A nanobody against the RQC P-site tRNA stabilizing factor, swap by swap

The target is the RQC P-site tRNA stabilizing factor of Listeria monocytogenes serovar 1/2a.

Target sequence: MATTMRLDKYLKVSRLIKRRTVAKEVAEKGRIAVNGVTAKPGTNVKSGDELVIRFGPKIVTAKIERLEENAKKEQATEMYTIIKEERTDESR

Starting nanobody, numbered sequentially along the chain: EVQLVESGGGLVQAGGSLRLFCAASGFSLNRYNMAWLRQAPGKRREWVADIGIIGLTDYADSVKDRFTISRDNAKNTVSLQMNSLKPEDTAIYFCARLVFIILGGSDWAEGDVDYWGQGTQVTVSS

Predicted starting complex, target first:
């Protein structure tokens, strides 16, 4: 039973991000923080961790609820709770 | 089981307004991002607007400031208010449940949608 998972794998399996390669790219660009610390694609995550994901003009904050290796679509929605959704202040 | 049923389409004059509704059944709306897409005659489906679980919205440039997507989780509905309608808004409008949380409008693909409605026709005459 997994107690941690790579960030990039977690993002793909939970369906927070569409593809693992996109998740890796976003993390490599410093766009993902885990518990307030900028993370890398291989950063291990666990239940209770808070993710802040910046993708384009959007910032999504999610809490990790569960780690599942092979979640189906309905199960994937149970892996996180969305806490916050924001847009960057560049709108005019 | 899982169903999305669109309504509210019709014929409207340019400059007019129309409100579309999407009734969801077989799942709780509050766990999914939702979207409206449209397909004009002879064109491929295009993304129009999406709304996040907490309510953050995003719009295609062509409809920004004219259309408003909203969700009512208590009624399990999504709606699209369409103002200042133009002939180029003529299309079949589809409600969609999205598979992913982080999804860019222009980067969408059919695999990003796990359930579609049947669509409702909007026709804007000049």
């Amino acid at each position: 039973m997994a107690t941690t998972m790579r960030l990039d794998k977690y993002l793909k399996v939970s369906r927070l991000i569409k593809r693992r390669t996109v998740a890796k790219e976003v993390a490599e660009k410093g766009r993902i923080a885990v518990n307030g610390v900028t993370a890398k694609p291989g950063t291990n995550v666990k239940s209770g961790d808070e993710l802040v994901i910046r993708f384009g003009p959007k910032i999504v904050t999610a809490k990790i609820e569960r780690l599942e290796e092979n979640a189906k679509k309905e199960q994937a929605t149970e892996m996180y709770t969305i806490i916050k959704e924001e847009r960057t202040d560049e709108s005019r | 089981e899982v169903q999305l049923v669109e309504s509210g389409g019709g014929l409207v004059q340019a400059g007019g307004s129309l409100r579309l509704f999407c009734a969801a059944s077989g799942f709780s709306l509050n766990r999914y991002n939702m979207a409206w897409l449209r397909q004009a005659p002879g064109k491929r489906r295009e993304w129009v607007a999406d709304i996040g679980i907490i309510g953050l919205t995003d719009y295609a440039d062509s409809v920004k400031d004219r259309f408003t997507i909203s969700r009512d989780n208590a009624k399990n509905t999504v709606s699209l208010q369409m103002n200042s309608l133009k002939p180029e808004d003529t299309a079949i409008y589809f409600c969609a449940r999205l598979v992913f949380i982080i999804l860019g409008g222009s980067d969408w693909a059919e695999g990003d949608v796990d359930y579609w409605g049947q669509g409702t026709q909007v026709t804007v005459s000049s």

Nothing here is measured; every structure and every effect on binding is a model's prediction.

The first variant makes two swaps in the binder's CDR3 loop, I102V and A109D. I102 shares a backbone hydrogen bond with target L16 and rests against L16, I17, I53, F55 and V60, while A109 only grazes target K18. The variant is a keeper, predicted to bind slightly better, and becomes the incumbent. V102 retains everything but the V60 contact, and D109 forms a salt bridge with target K18. Either swap could be responsible.

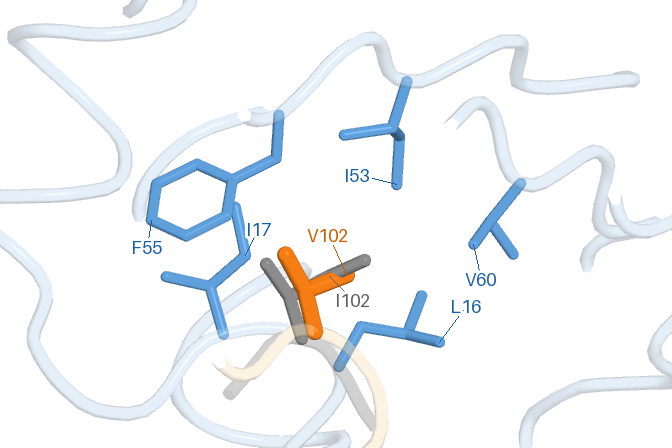
I102V beside target L16, I17, I53, F55 and V60, with the old side chain gray, the new one orange and target residues blue. Each close-up shows one of several predicted models, with close polar atoms joined by dashes; the text follows the consensus of the predictions, so the two can differ.

Next come T57D in CDR2 and D109W. Binder T57 has a backbone hydrogen bond to target R87, and D109 pairs with target K18. The prediction flags this variant as probably indistinguishable from the incumbent, which stays. D57 keeps the bond, as backbone bonds often survive a change of side chain. W109 hardly reaches K18, though a new salt bridge from binder R31 to target E78 may offset that loss.

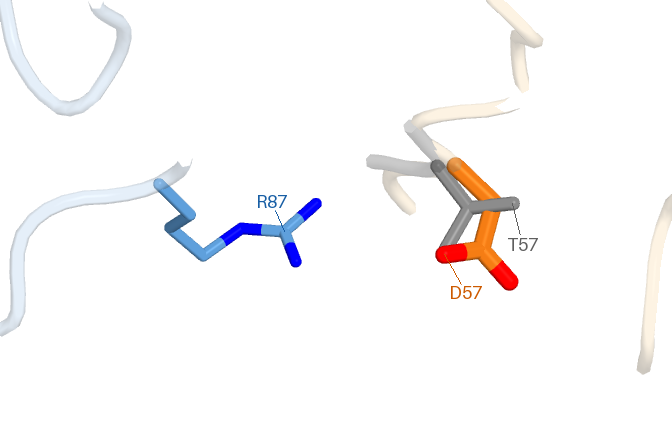
T57D beside target R87.

D109A alone removes the acid that pairs with target K18. In the model, the swap seems not to matter for binding, and the incumbent keeps D109. Alanine only brushes K18, so that salt bridge appears dispensable. Since this variant is simply the starting design plus I102V, it hints that valine supplies the earlier small gain.

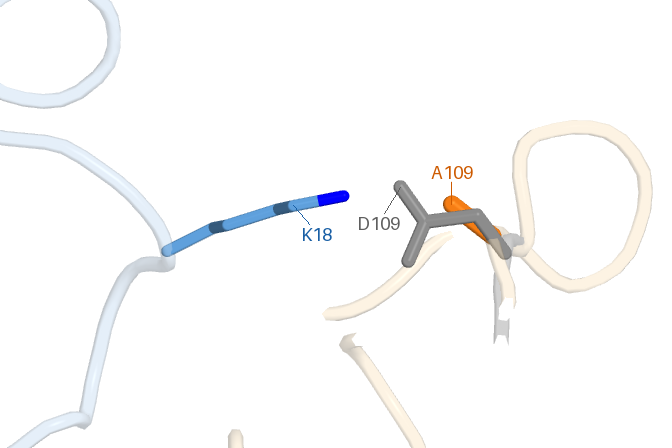
D109A beside target K18.

S28T and Y32W in CDR1 arrive with V102S and D109S. Binder S28 has no steady partner, Y32 leans on target T77, V102 sits among target L16, I17, I53 and F55, and D109 pairs with target K18. Predicted binding strength seems level with the incumbent's, so none is kept. T28 stays free, W32 spreads over target K73, E74 and T77, and S109 hydrogen-bonds to K18. S102 loses some packing but keeps its backbone bond to L16 and adds another hydrogen bond there. Binder D50 and D58 lose their salt bridges to target K58, so gains and losses may cancel.

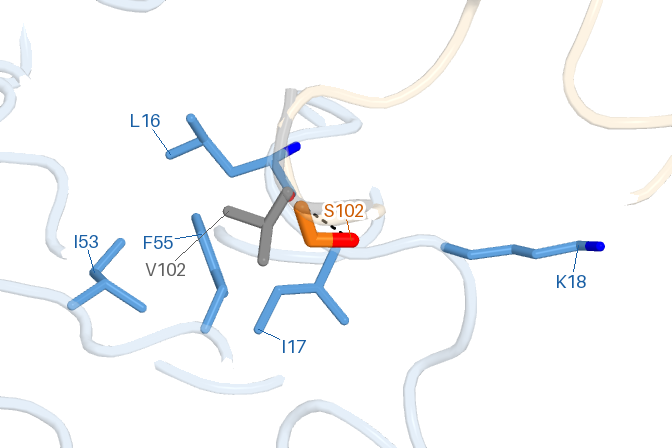
V102S among target L16, I17, K18, I53 and F55.

F100W and G104A both enlarge CDR3 residues. Binder F100 lies against target R15 and K18, and G104 skims target F55. With the pair tried, modelled binding holds steady and the incumbent stands. W100 adds target I17 to its partners, and A104 settles against F55. Extra contact evidently does not guarantee a better prediction.

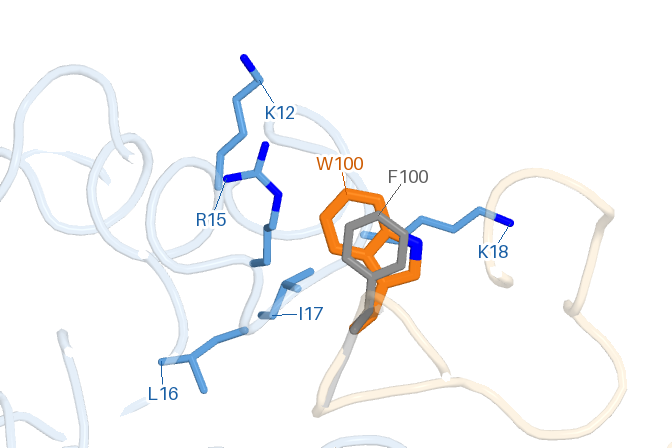
F100W with target K12, R15, L16, I17 and K18.

D109E lengthens the binder acid that pairs with target K18 by one carbon. No effect on affinity is expected, and D109 stays. E109 makes the same salt bridge. The position looks tolerant, perhaps because water competes well for charges on a protein surface.

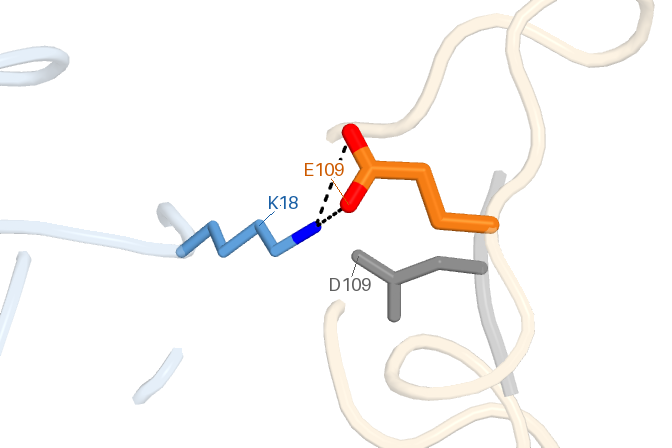
D109E beside target K18.

I54H changes a CDR2 residue that lies along I82, I83 and E85 of a target strand, with a backbone hydrogen bond to E85. This variant is one to drop, as it is predicted to bind worse. H54 gains hydrogen bonds to the backbone of target I82 and I83 but stops packing against I82, and binder G55 loses its bond to E85. Polar bonds are probably a poor trade for hydrophobic cover here.

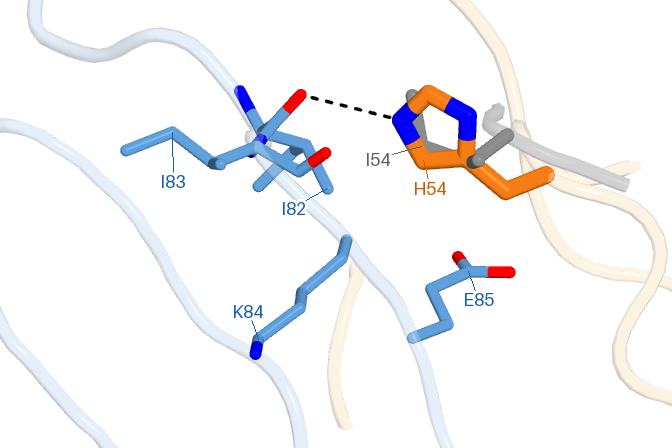
I54H along target I82, I83, K84 and E85.

I54H is then paired with R31I in CDR1. Binder R31 rests on target T77 and hydrogen-bonds to its backbone, while I54 covers the strand as before. The model flags the pair as probably far looser than the incumbent, and it is discarded. No reliable bound structure emerges, so there are no contacts to interpret. The fall exceeds that for I54H alone, suggesting that R31I adds harm in this setting.

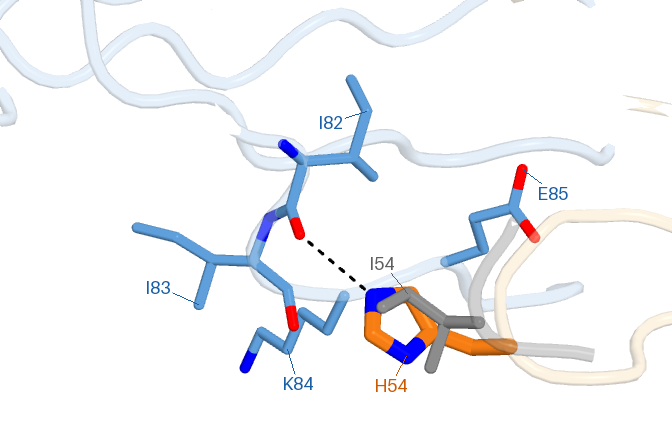
I54H, made here alongside R31I, with target I82, I83, K84 and E85.

I101V trims a CDR3 residue that nestles against target L16 and Y80 and bonds backbone to backbone with target R15. The swap seems to hurt predicted binding slightly and is not kept. V101 has all the same partners, so the likely cost is a looser fit from having one carbon fewer.

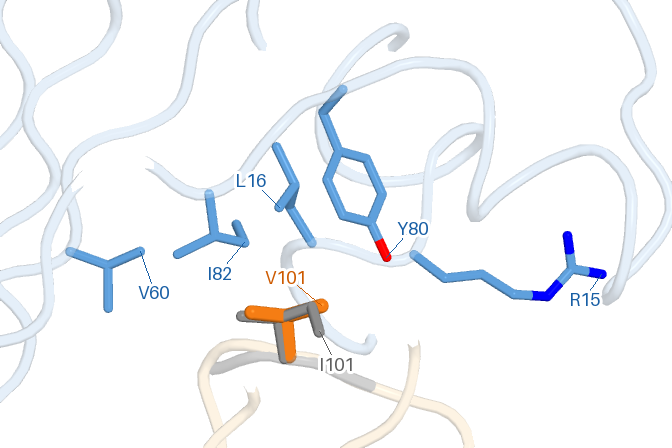
I101V among target R15, L16, V60, Y80 and I82.

I101F puts a larger side chain at that same spot against target L16 and Y80. Computed binding strength seems lower than for the incumbent, which remains. F101 keeps L16 but leaves Y80 for target F55, K58 and V60. The backbone bonds from binder 101 and 102 to target R15 and L16 both disappear. The ring probably does not fit and pulls the loop out of register.

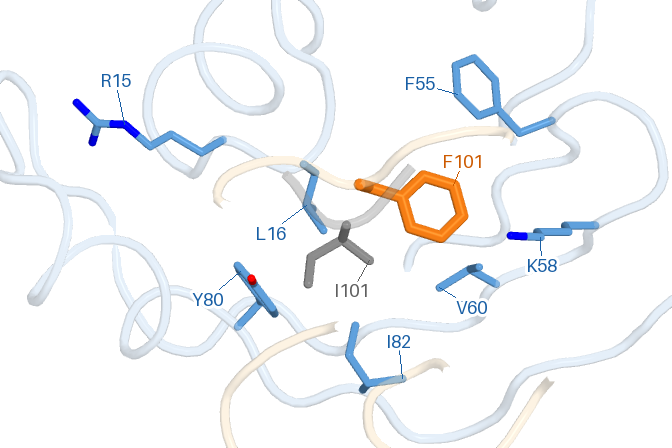
I101F with target R15, L16, F55, K58, V60, Y80 and I82.

Y59Q and I101D follow. Binder Y59, in CDR2, has no lasting target contact, whereas I101 fills the space by target L16 and Y80. With these tried, binding drops steeply according to the model, and both are rejected. The binder can no longer be placed with confidence. Burying a charge in a hydrophobic site is costly, which makes D101 the likelier culprit, although it is not tested alone.

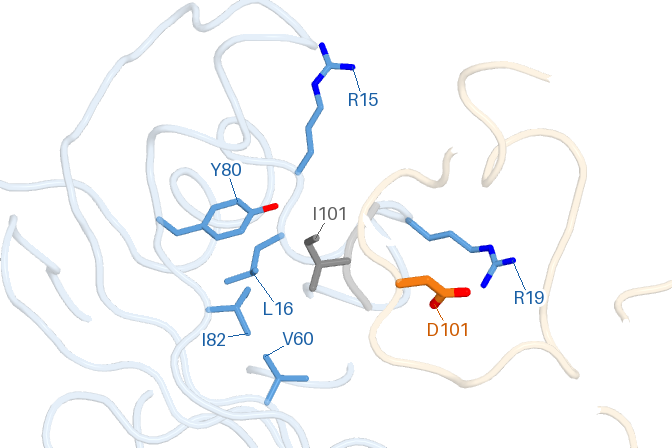
I101D with target R15, L16, R19, V60, Y80 and I82.

G104L gives a side chain to the CDR3 glycine that just skims target F55. The predicted effect on affinity is strongly beneficial, and this variant becomes the incumbent. L104 lies across target F55, P57 and K58. Binder V102 also reaches target V60, and binder L103 gains a backbone hydrogen bond to target K58. Leucine probably covers unused hydrophobic surface and seats the neighboring loop more snugly.

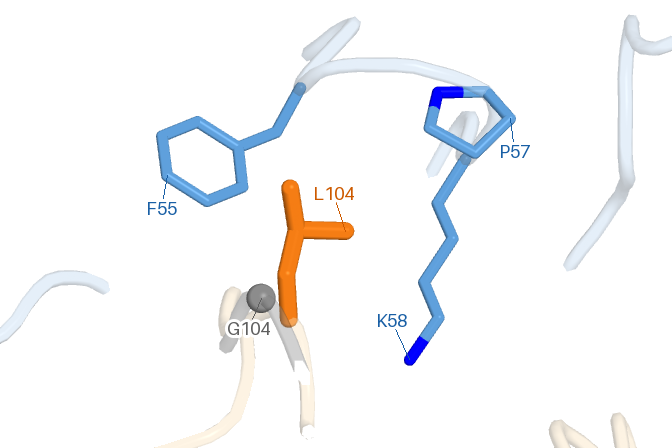
G104L beside target F55, P57 and K58.

The next variant combines I53T, I54T, I101L and L104G. Binder I53 and I54 both have backbone bonds to target E85, and I54 also covers I82, K84 and E85. I101 sits by target L16 and Y80, and L104 spans target F55, P57 and K58. The variant is dropped, with far worse predicted binding. Both threonines keep their bonds, but T54 packs only against E85, and binder G55 and L56 lose their bonds to it. L101 gives up Y80 and the backbone bond to target R15, while G104 scarcely meets F55. Undoing G104L could explain much of the fall, but the four effects cannot be separated.

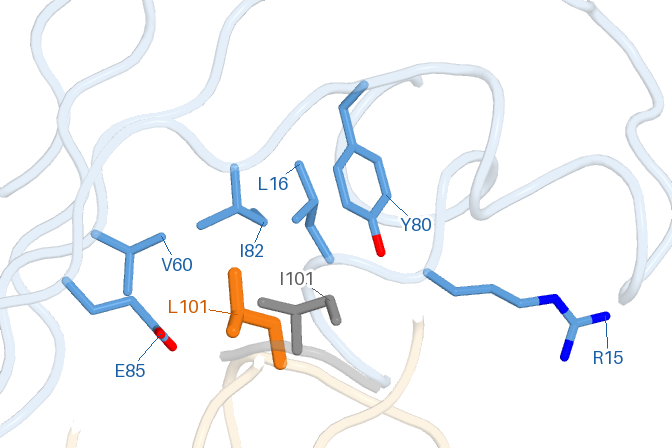
I101L with target R15, L16, V60, Y80, I82 and E85.

L56H and D58W both alter CDR2. Binder L56 touches target K58, E85 and E86, with a backbone bond to E85, and binder D58 forms salt bridges with target K58 and R87. The prediction flags this pair as probably much looser than the incumbent, so neither is kept. Both new residues lean on R87 and leave K58, the two salt bridges vanish, and binder I54 and G55 lose their backbone bonds to E85. Lost charge pairing and a disturbed hold on the strand are plausible causes.

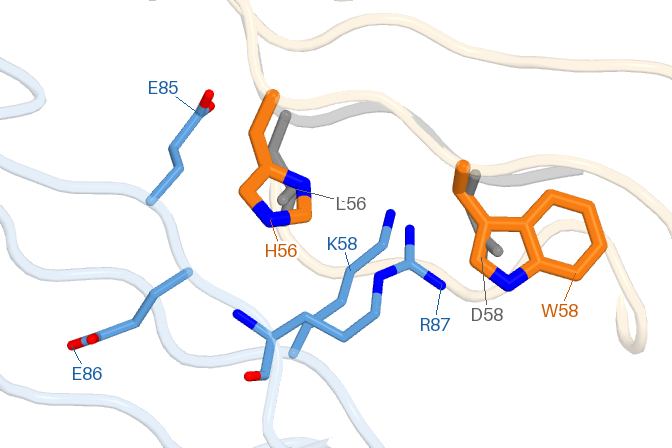
L56H and D58W with target K58, E85, E86 and R87.

G52R and L56K in CDR2 come with V99A and F100M in CDR3. Binder G52 grazes target E85, L56 touches target K58, E85 and E86, V99 brushes target R15 and K73, and F100 lies on target R15 and K18. Modelled binding strength seems far lower than for the incumbent, which stays. The binder shifts position, bringing A99 onto target K18 and M100 onto L16, Y80 and I82. R52 pairs with target E85 but sits near the like charge of K58. K56 bonds to the E85 backbone, while binder I53 and I54 lose their bonds to E85. Added bulk and positive charge may be dislodging CDR2, though no swap is isolated.

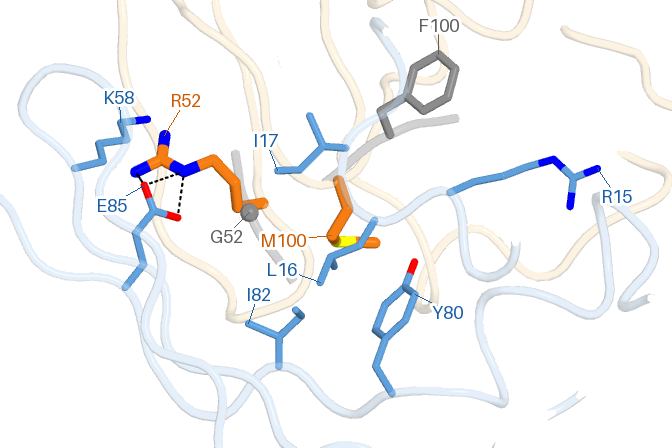
F100M and G52R with target R15, L16, I17, K58, Y80, I82 and E85.

Another variant combines I54L, F100Y, V102L and L104G. Binder I54 covers target I82, K84 and E85, and F100 lies on target R15 and K18. V102 sits among target L16, I17, I53, F55 and V60, and L104 spans target F55, P57 and K58. The variant is a keeper, predicted to bind slightly better, and becomes the incumbent. L54 adds target I83, Y100 keeps the same partners, and L102 holds its backbone bond to L16 while no longer packing against it. G104 gives up nearly all of leucine's contact. The other three swaps together apparently make up for that, perhaps through a closer fit, but the contacts do not show how.

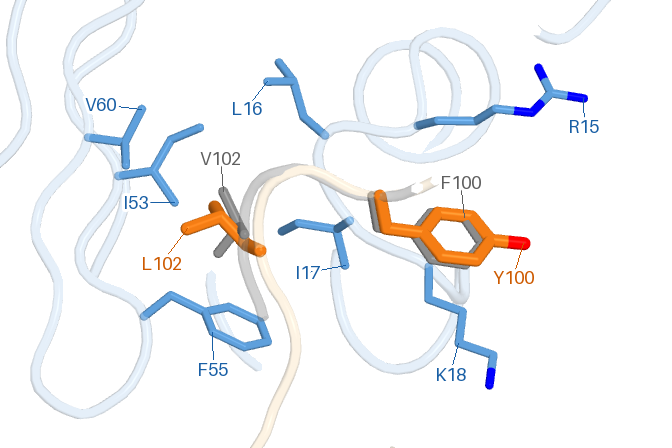
V102L and F100Y with target R15, L16, I17, K18, I53, F55 and V60.

R31N, I53F, L54F and D109A are made together. Binder R31 bonds to the backbone of target T77, binder I53 and L54 have backbone bonds to target E85, L54 covers target I82 through E85, and D109 pairs with target K18. With these tried, modelled binding drops sharply, and the incumbent stands. N31 and A109 hardly reach their partners. Both phenylalanines press on target I82, while binder G55 loses its bond to E85 and binder D50 and L56 lose hold of target K58. Since D109A alone is neutral in an earlier incumbent, crowding by the two rings or the loss of R31 is the likelier cause.

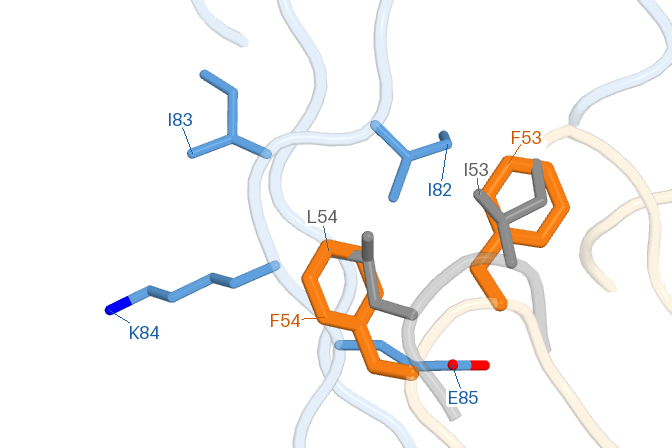
L54F and I53F along target I82, I83, K84 and E85.

The best design is therefore the incumbent carrying I54L, F100Y, I102L and A109D relative to the start, with glycine restored at 104. It is predicted to bind far better than the starting nanobody, and its interface is modelled with confidence.

Final sequence: EVQLVESGGGLVQAGGSLRLFCAASGFSLNRYNMAWLRQAPGKRREWVADIGILGLTDYADSVKDRFTISRDNAKNTVSLQMNSLKPEDTAIYFCARLVYILLGGSDWDEGDVDYWGQGTQVTVSS

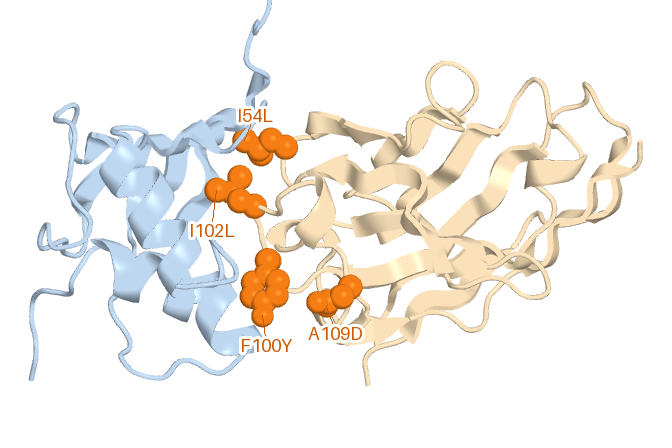
The whole final complex, with the target pale blue, the binder pale orange and side chains that differ from the start as orange spheres.

The predictions favor a binder that holds this target in two places, each combining backbone hydrogen bonds with hydrophobic packing. In CDR3, positions 101 and 102 pair with the backbone of target R15 and L16. Isoleucine is preferred at 101, where valine is slightly worse, phenylalanine is worse, and leucine and aspartate appear only in much poorer combinations. Position 102 is more forgiving, with valine or leucine in the improved designs, and 100 accepts any of three aromatic rings against target R15 and K18. Leucine at 104 gives the one large predicted gain from a single swap, although the best design does without it.

In CDR2, the predictions favor keeping the backbone bonds from binder 53 through 57 to target E85 and R87, with aliphatic side chains at 54 and 56 and acids at 50 and 58 near target K58. Histidine at 54 is best avoided, and combinations that bring large rings or positive charges into this loop fare badly. Around the edges, the best design keeps binder R31 and Y32 on target T77, R97 paired with target E74, and D112 paired with target K18, while position 109 tolerates every side chain tried.